Researcher: The target is a THUMP domain-containing protein from Sinomicrobium.

Target sequence: MLRYLKFLIRSTNQHGIHSPFVYVYVTRGLYRGRKYKGPKHRRILFRTMAYFKSKSIHIADLSDNNLCDALRKYFPGISVKPEGVSDISCYNKPLRPDEVSRFLNETIFKDDHILVLEKIHETPASEDAWQIVKKNTKVTVTVDLFYLGLVFFRKGQVREDFVIRP

Starting minibinder: SVHLSKAEIEEAIRVMERIMANAENQRLLDLGKRYGAKVVDAYEAGDFDAAADVFAGYVRELQDNAEEFAENAPDIRELAEIVGRN

Folding the sequences together gives this model.
Amino acid sequence: MLRYLKFLIRSTNQHGIHSPFVYVYVTRGLYRGRKYKGPKHRRILFRTMAYFKSKSIHIADLSDNNLCDALRKYFPGISVKPEGVSDISCYNKPLRPDEVSRFLNETIFKDDHILVLEKIHETPASEDAWQIVKKNTKVTVTVDLFYLGLVFFRKGQVREDFVIRP
Amino acid sequence: SVHLSKAEIEEAIRVMERIMANAENQRLLDLGKRYGAKVVDAYEAGDFDAAADVFAGYVRELQDNAEEFAENAPDIRELAEIVGRN
């Protein structure tokens, strides 16, 4: 399968980023963040949470013991909250286009909310779901890090999709 | 001529990915992108002879600039060994 090679061909590092918001996240949060243990998508999630100083999280699949154990270890003060009222959402269940579309349309997101979709390139369905996210009118900025996607709802910003080597 | 099996091409792709993912040198990354695009085209067409020729060219350019790419030398050597396999 050529998915990772195709992603690397499309990707850039910090030198290809012209958004100050994304540039500072990538250089300080992603590239210089704490080295957590675990799979790459979880290490990136934790660096993201630390960079944005998240105080609350929505977890789509609460049965994920590895995530819940890691959150207790690395973020002992974090509050687990329903969708729409948390600082960050972790969509840690299989990405289905219809379910992701419904979630985006039915949730009211704060301007500074961060939605994290895990394993966005794992299956054809997850690819389709990721394309739906990038086209959703509420979404202003996306960051494709191969292992997960970051979704931002910042108002007053031109829509822009980034592909960043993690 | 260079003849590699589909499995050997896939092995070479994994090494190319590792070189690109670990490239701090922008010229090394850009080289990988250029040759990587050609590998994708050849692989999707099922033309493994063409893919092997692309890898041979990539290895040649990597080796011609070995001093500049010295930090990635173990992976470059691994790729050269795969491509030289017959």

Modeller: All structures and binding outcomes here are predicted from models of the binder with its target, not measured.

Researcher: What comes of Lys33→Ile and Ala37→Met, both in the binder's second helix?

Modeller: The pair is predicted to be very damaging. Lys33 rests against target Ile9 and hydrogen-bonds to the backbone of target Ser11. Isoleucine keeps only the packing. Met37 reaches Ile9 better than alanine does, but binder Met20 loses its backbone hydrogen bond to target Arg165. Extra nonpolar contact may be a poor trade for those bonds, though neither mutation can be blamed alone.

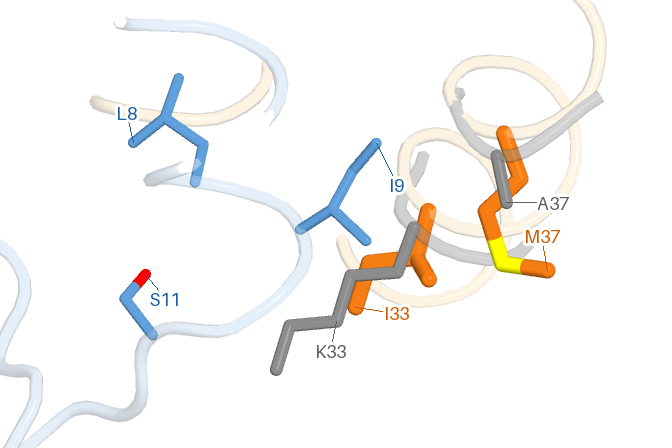
Lys33→Ile and Ala37→Met beside target Leu8, Ile9 and Ser11, with old side chains gray, new ones orange and target residues blue. Here and below, any dashes link polar atoms that lie close in one sampled model; the text counts only contacts that most of the models share.

Researcher: And Ile13→Glu in the first helix, with Leu29→Ile in the second?

Modeller: By the score, they make little difference. Glu13 packs against target Leu2 and Leu5, which isoleucine only grazes, and hydrogen-bonds to the backbone of target Arg3, Tyr4 and Leu5. Ile29 gains contact with target Arg165. However, binder Glu17 gives up its own bond to the Leu5 backbone, so one glutamate may simply be taking over from another. The starting design remains the baseline.

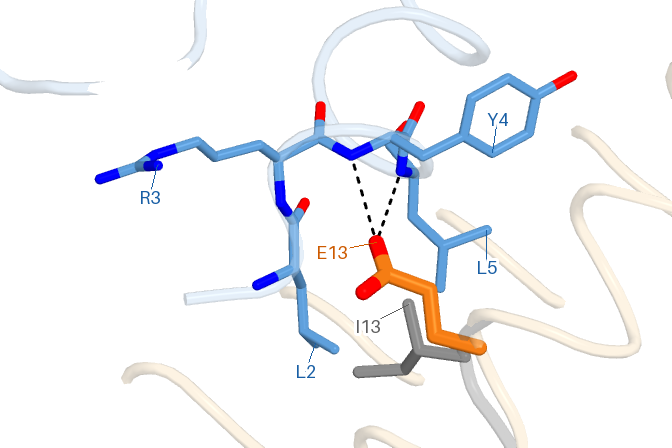
Ile13→Glu with target Leu2, Arg3, Tyr4 and Leu5, the old binder laid onto the new pose.

Researcher: What about Leu29→Phe alone?

Modeller: That design is superior by the score and becomes the baseline. Leu29 has no consistent contact with the target, whereas phenylalanine lies against its loop residues Ser11, Thr12 and Arg165. The larger, flat ring probably spans a gap that leucine leaves open. Polar residues can offer such a packing surface too, as arginine does with its long stem and flat tip.

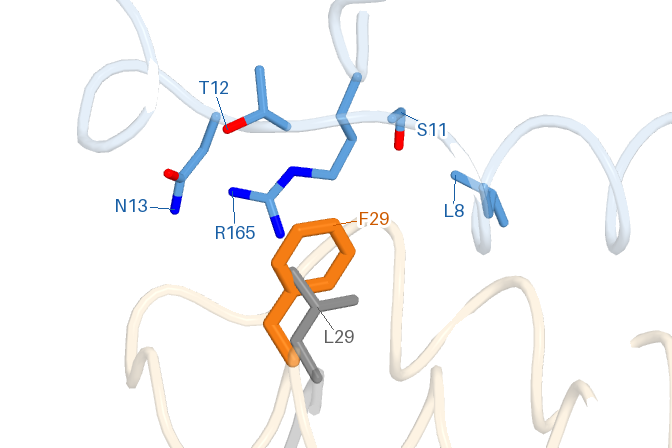
Leu29→Phe with target Leu8, Ser11, Thr12, Asn13 and Arg165.

Researcher: With Phe29 in place, how do Ala21→Ser and Ala37→Ser fare, one in each of those helices?

Modeller: They are predicted to be harmless, with no gain, and are not kept. The hydroxyl of Ser21 adds a hydrogen bond to target Tyr4, while Ser37 skims target Ile9 just as alanine does. Binder Met20 loses touch with Ile9. A new bond at the edge of an interface may earn little, since water can satisfy the same groups.

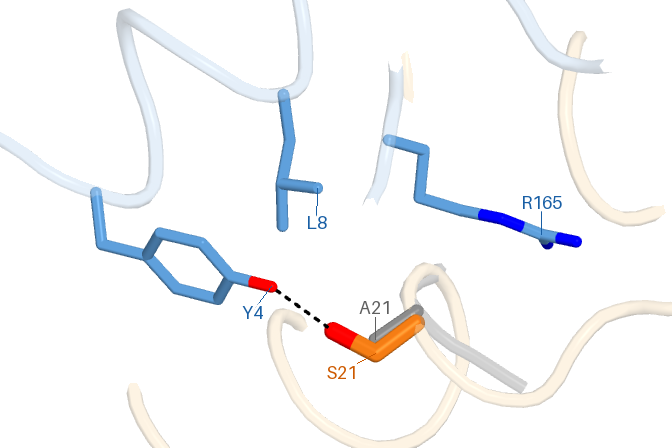
Ala21→Ser with target Tyr4, Leu8 and Arg165.

Researcher: Take Glu10→Tyr in the first helix and Gly36→Ile in the second.

Modeller: This variant is much less likely to bind, by the model. Tyr10 has less contact with target Met1 than glutamate does. Ile36 presses on target Leu5, Leu8 and Ile9, where glycine makes only faint contact. Meanwhile binder Met16 loses Leu5, and Glu17 loses both Leu8 and its bond to the Leu5 backbone. I suspect the branched side chain crowds the target helix out of position, though the pair cannot establish that.

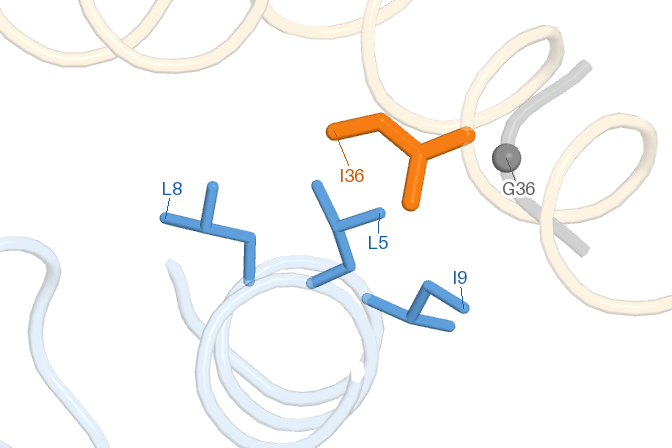
Gly36→Ile with target Leu5, Leu8 and Ile9.

Researcher: What happens with Lys33→Trp and Tyr43→Trp, both on the second helix?

Modeller: They are predicted to be severely harmful. In the baseline, Lys33 engages target Ile9 and Ser11, and Tyr43 covers target Met1 and Leu2. With two tryptophans, the model finds no reliable placement for the binder, so there are no new contacts to interpret. Excess bulk and loss of the lysine's hydrogen bond are both plausible causes.

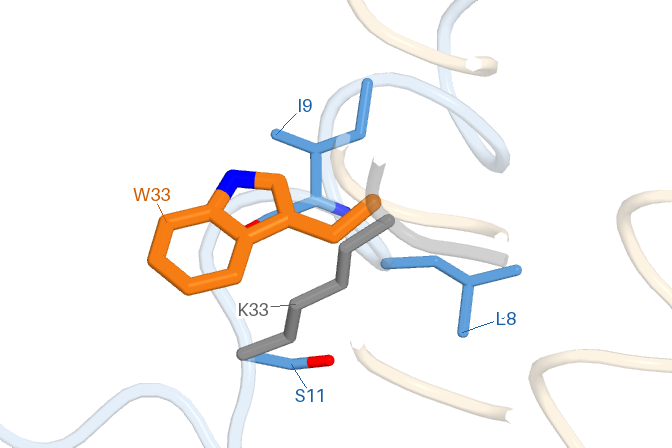
Lys33→Trp with target Leu8, Ile9 and Ser11.

Researcher: And Glu17→Ile by itself, in the first helix?

Modeller: It is plainly inferior by the score. Glu17 packs against target Tyr4, Leu5 and Leu8 and hydrogen-bonds to the Leu5 backbone. Isoleucine keeps Tyr4 and Leu5 and adds target Met1, but loses Leu8 and the bond. Backbone NH groups near the start of a helix lack partners within it, which probably explains why a carboxylate suits this otherwise greasy spot.

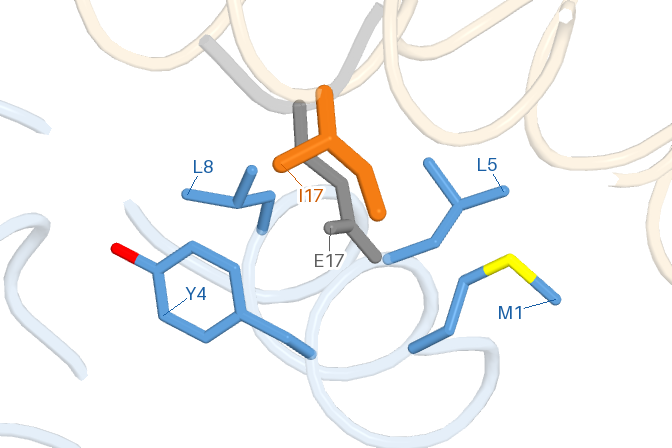
Glu17→Ile with target Met1, Tyr4, Leu5 and Leu8.

Researcher: How about Ala37→Val with Glu44→Ile, along the second helix?

Modeller: These are predicted to be tolerated, leaving the baseline as it is. Val37 makes fuller contact with target Ile9. Ile44 still packs on target Leu2 but cannot form the glutamate's salt bridge to target Lys6, and binder Phe29 loses target Thr12. Either the salt bridge contributes little or the valine makes up for it.

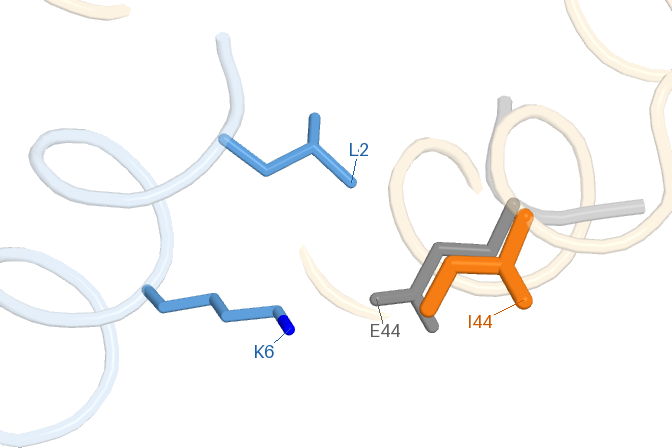
Glu44→Ile with target Leu2 and Lys6.

Researcher: Suppose Met16→Trp in the first helix is combined with Lys33→Met.

Modeller: The result is far inferior by the score, and the complex has no trustworthy predicted arrangement. Met16 normally sits against target Leu5, where a rigid double ring may not fit. Methionine at 33 resembles lysine in shape but lacks the amine that bonds to the target's Ser11 backbone. Each nonpolar replacement of Lys33 so far accompanies a large drop, though always alongside another mutation.

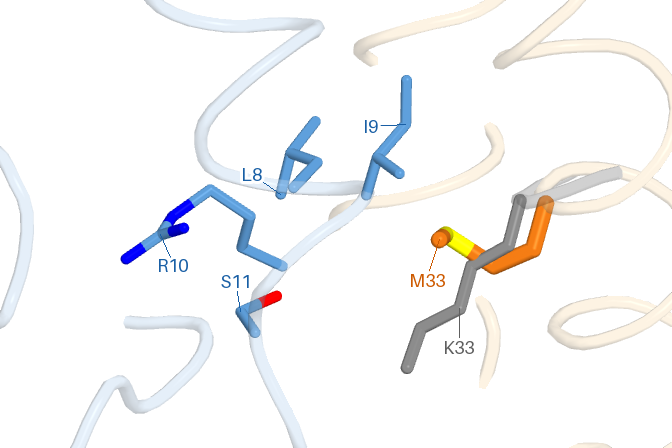
Lys33→Met with target Leu8, Ile9, Arg10 and Ser11, the variant laid onto the earlier design's pose.

Researcher: What do Glu10→Ala and Asn22→Gln do, in the first helix?

Modeller: The design is about as likely to bind as the baseline, by the model, and is set aside. Alanine still touches target Met1, so that contact seems not to need glutamate's charge or length. Gln22, like the asparagine, only brushes target Arg165.

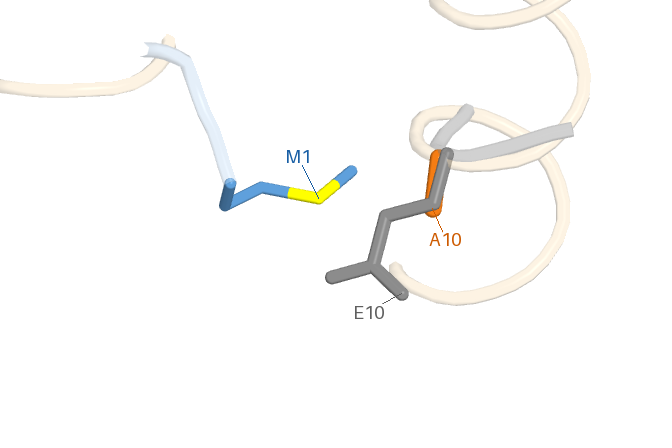
Glu10→Ala with target Met1.

Researcher: And Lys33→Arg with Gly36→Ala, a turn apart on the second helix?

Modeller: The pair is predicted to be tolerated, without displacing the baseline. Arginine preserves the Ile9 packing and the Ser11 backbone bond on the target, and adds a bond to the Ile9 backbone. Ala36 settles against target Leu5 and Ile9. Against that, binder Met20 loses Ile9 and its bond to Arg165, and Phe29 loses Thr12. The outcome fits the idea that position 33 needs a long hydrogen-bond donor.

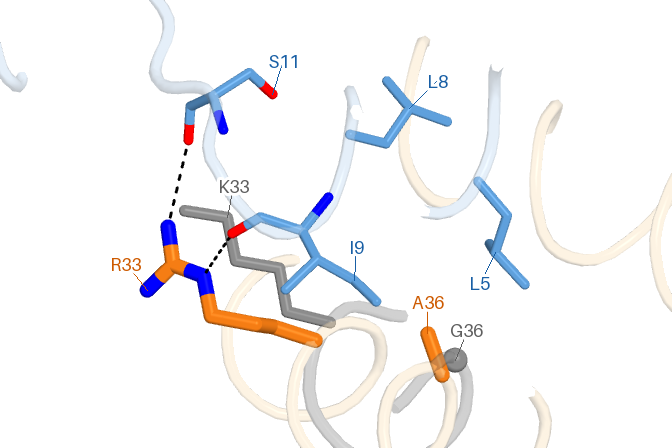
Lys33→Arg and Gly36→Ala with target Leu5, Leu8, Ile9 and Ser11.

Researcher: What of Ala23→Glu, in the loop between those helices, together with Glu44→Leu?

Modeller: That combination is predicted to be highly damaging. Glu23 packs against target Tyr31 and Arg165, but the backbone hydrogen bonds from binder positions 20 and 23 to Arg165 both disappear. Leu44 keeps target Leu2 and drops the Lys6 salt bridge. Because the Ile44 variant loses that bridge with no net cost, the loop mutation is the likelier cause.

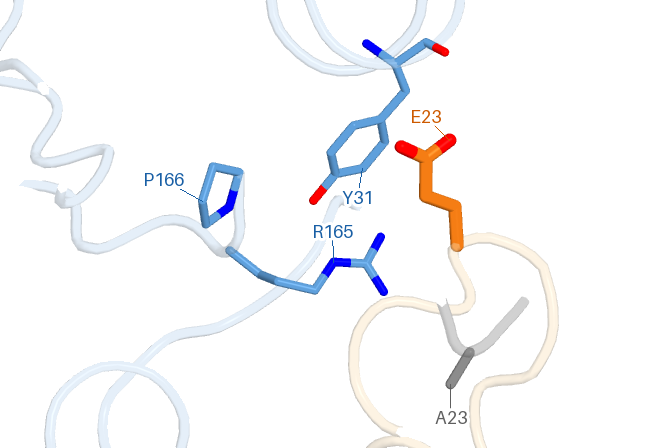
Ala23→Glu with target Tyr31, Arg165 and Pro166, the old binder laid onto the new pose.

Researcher: How does Tyr43→Met do alone, in the second helix?

Modeller: It is predicted to be harmless, though no improvement. Tyrosine touches target Met1 and Leu2, while methionine holds only Leu2, and neighboring binder Glu44 slips off Leu2. An aromatic ring appears unnecessary here, as a flexible nonpolar chain does about as well.

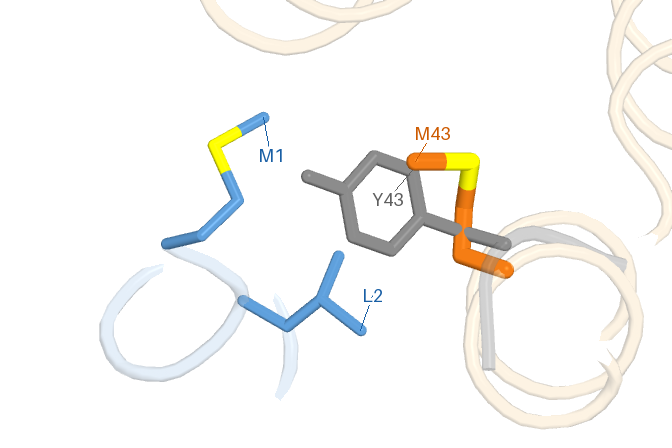
Tyr43→Met with target Met1 and Leu2.

Researcher: What about Glu10→Tyr, this time without Gly36→Ile?

Modeller: By the score, it is level with the baseline, which stays. Tyrosine packs against target Met1, as glutamate does. This also clarifies the earlier round: since Tyr10 alone costs nothing evident, that large drop points to Ile36, either by itself or in combination with the tyrosine.

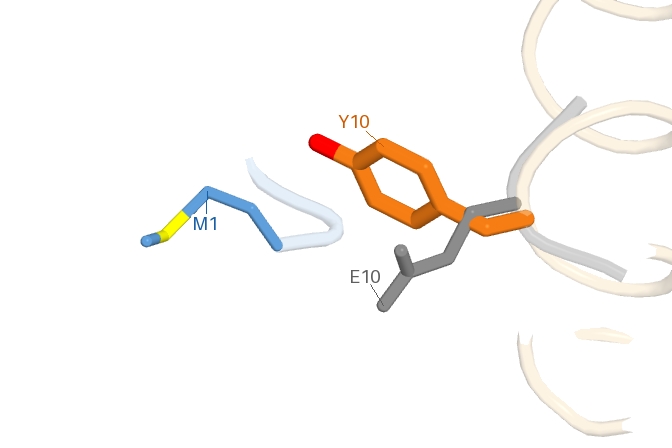
Glu10→Tyr with target Met1.

Researcher: Consider Glu17→Met with Gln26→Ala, which sits early in the second helix.

Modeller: By the model, that design is far less likely to bind. Met17 reproduces the glutamate's packing on target Tyr4, Leu5 and Leu8, but not its bond to the Leu5 backbone. Ala26 loses the glutamine's hydrogen bond to target Asn13 and barely reaches Asn13 and His15. Binder Met20 also leaves Ile9. As with Ile17, packing seems not to replace the polar contact, although Ala26 may share the blame.

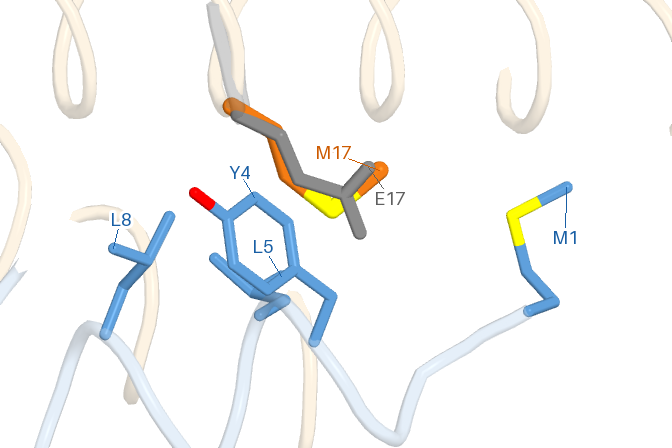
Glu17→Met with target Met1, Tyr4, Leu5 and Leu8.

Researcher: And if Ala23→Glu is paired with Glu10→Ser?

Modeller: Together they are predicted to be very harmful. Ser10 has no lasting contact with target Met1. Glu23 forms a salt bridge with target Arg165, packs on Tyr31 and makes a backbone bond to Gln14, yet the backbone bonds from positions 20 and 23 to Arg165 are again missing. Glu23 is common to both of these large drops, suggesting that it disturbs how the loop holds Arg165 despite the complementary charge.

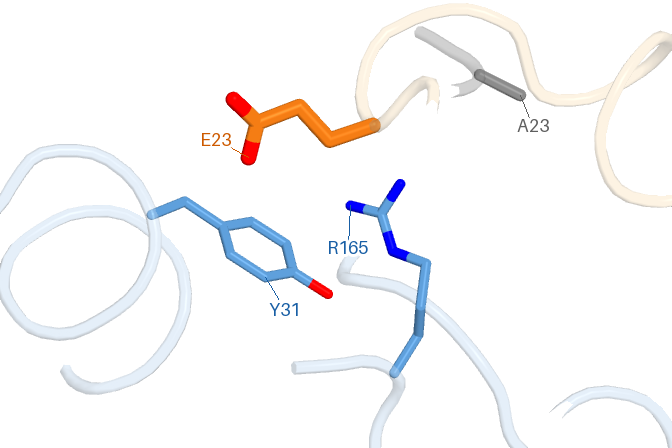
Ala23→Glu with target Tyr31 and Arg165, the old binder laid onto the new pose.

Researcher: How do Glu10→Val and Gly36→Ala turn out?

Modeller: They are predicted to be tolerated, but bring no advance and are not kept. Val10 maintains contact with target Met1, and binder Arg14 gains a bond to the Met1 backbone. Ala36 again meets target Leu5 and Ile9, while Met20 loses Ile9 and Phe29 loses Thr12. Position 36 seems to have room for a methyl group, though probably not for isoleucine.

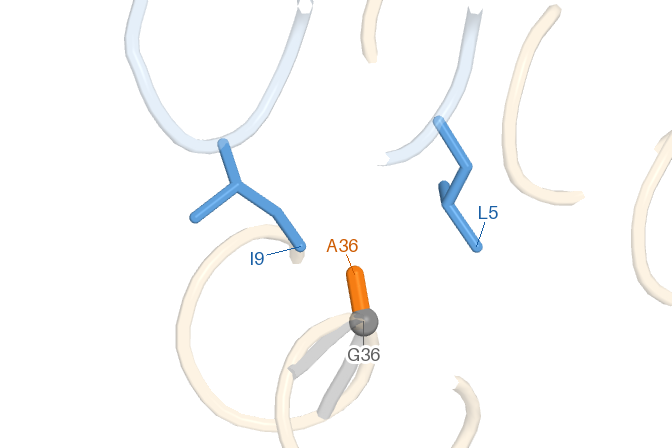
Gly36→Ala with target Leu5 and Ile9.

Researcher: What about Asn22→Thr, at the end of the first helix, with Asp30→Glu in the second?

Modeller: The pair is predicted to be advantageous and becomes the baseline. Their own contacts don't explain it: position 22 still only grazes target Arg165, and position 30 makes no steady contact before or after. Elsewhere, binder Met20 gains target Leu5, Gln26 gains His15 and Phe29 gains Asn13. The mutations may subtly adjust the helices around the loop, but neither can take the credit separately.

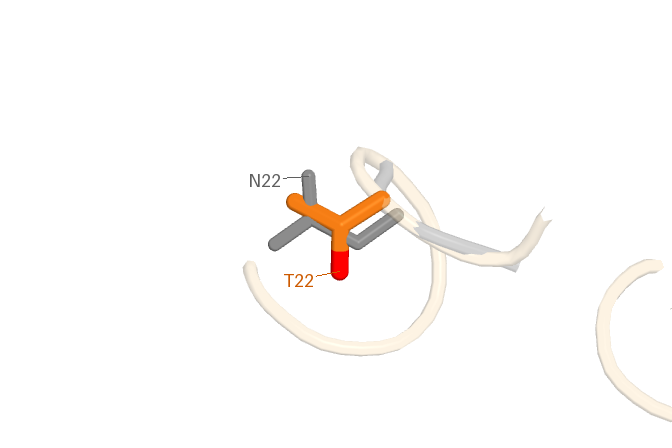
Asn22→Thr, with no target residue close enough to be drawn.

Researcher: Which design is best overall?

Modeller: The one carrying Leu29→Phe, Asn22→Thr and Asp30→Glu. It is far superior to the starting design by the score, and its interface is modelled with confidence.

Final sequence: SVHLSKAEIEEAIRVMERIMATAENQRLFELGKRYGAKVVDAYEAGDFDAAADVFAGYVRELQDNAEEFAENAPDIRELAEIVGRN

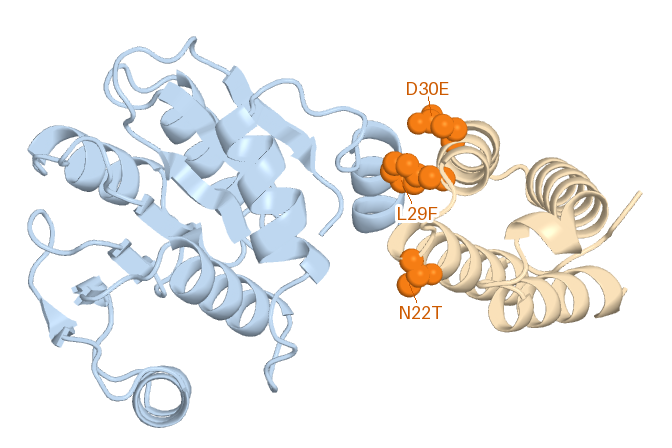
The whole final complex, with the target pale blue, the binder pale orange and side chains that differ from the start as orange spheres.

Researcher: So what does this target want from a binder?

Modeller: The predictions favor nonpolar packing around the target's N-terminal helix, anchored by hydrogen bonds to its backbone. Binder Met16, Met20, Val40 and Tyr43 supply much of that packing, with methionine also acceptable at 43. For the anchors, they favor glutamate at 17, bonding to target Leu5, and lysine or arginine at 33, bonding to target Ser11.

Beside that helix, they favor phenylalanine at binder position 29, against target Thr12, Asn13 and Arg165, which is the only gain traced to a single mutation. They also favor retaining Ala23 for its backbone bond to Arg165, probably Gln26 for its bond to Asn13, and Thr22 with Glu30 as a pair. Binder position 36 appears to need glycine or alanine, while 10 and 37 accept varied side chains and the salt bridge at 44 looks dispensable.

The mutations to avoid, by these predictions, are nonpolar residues at 17 or 33, bulk at 36 and glutamate at 23, bearing in mind that only the case against position 17 includes a mutation made alone.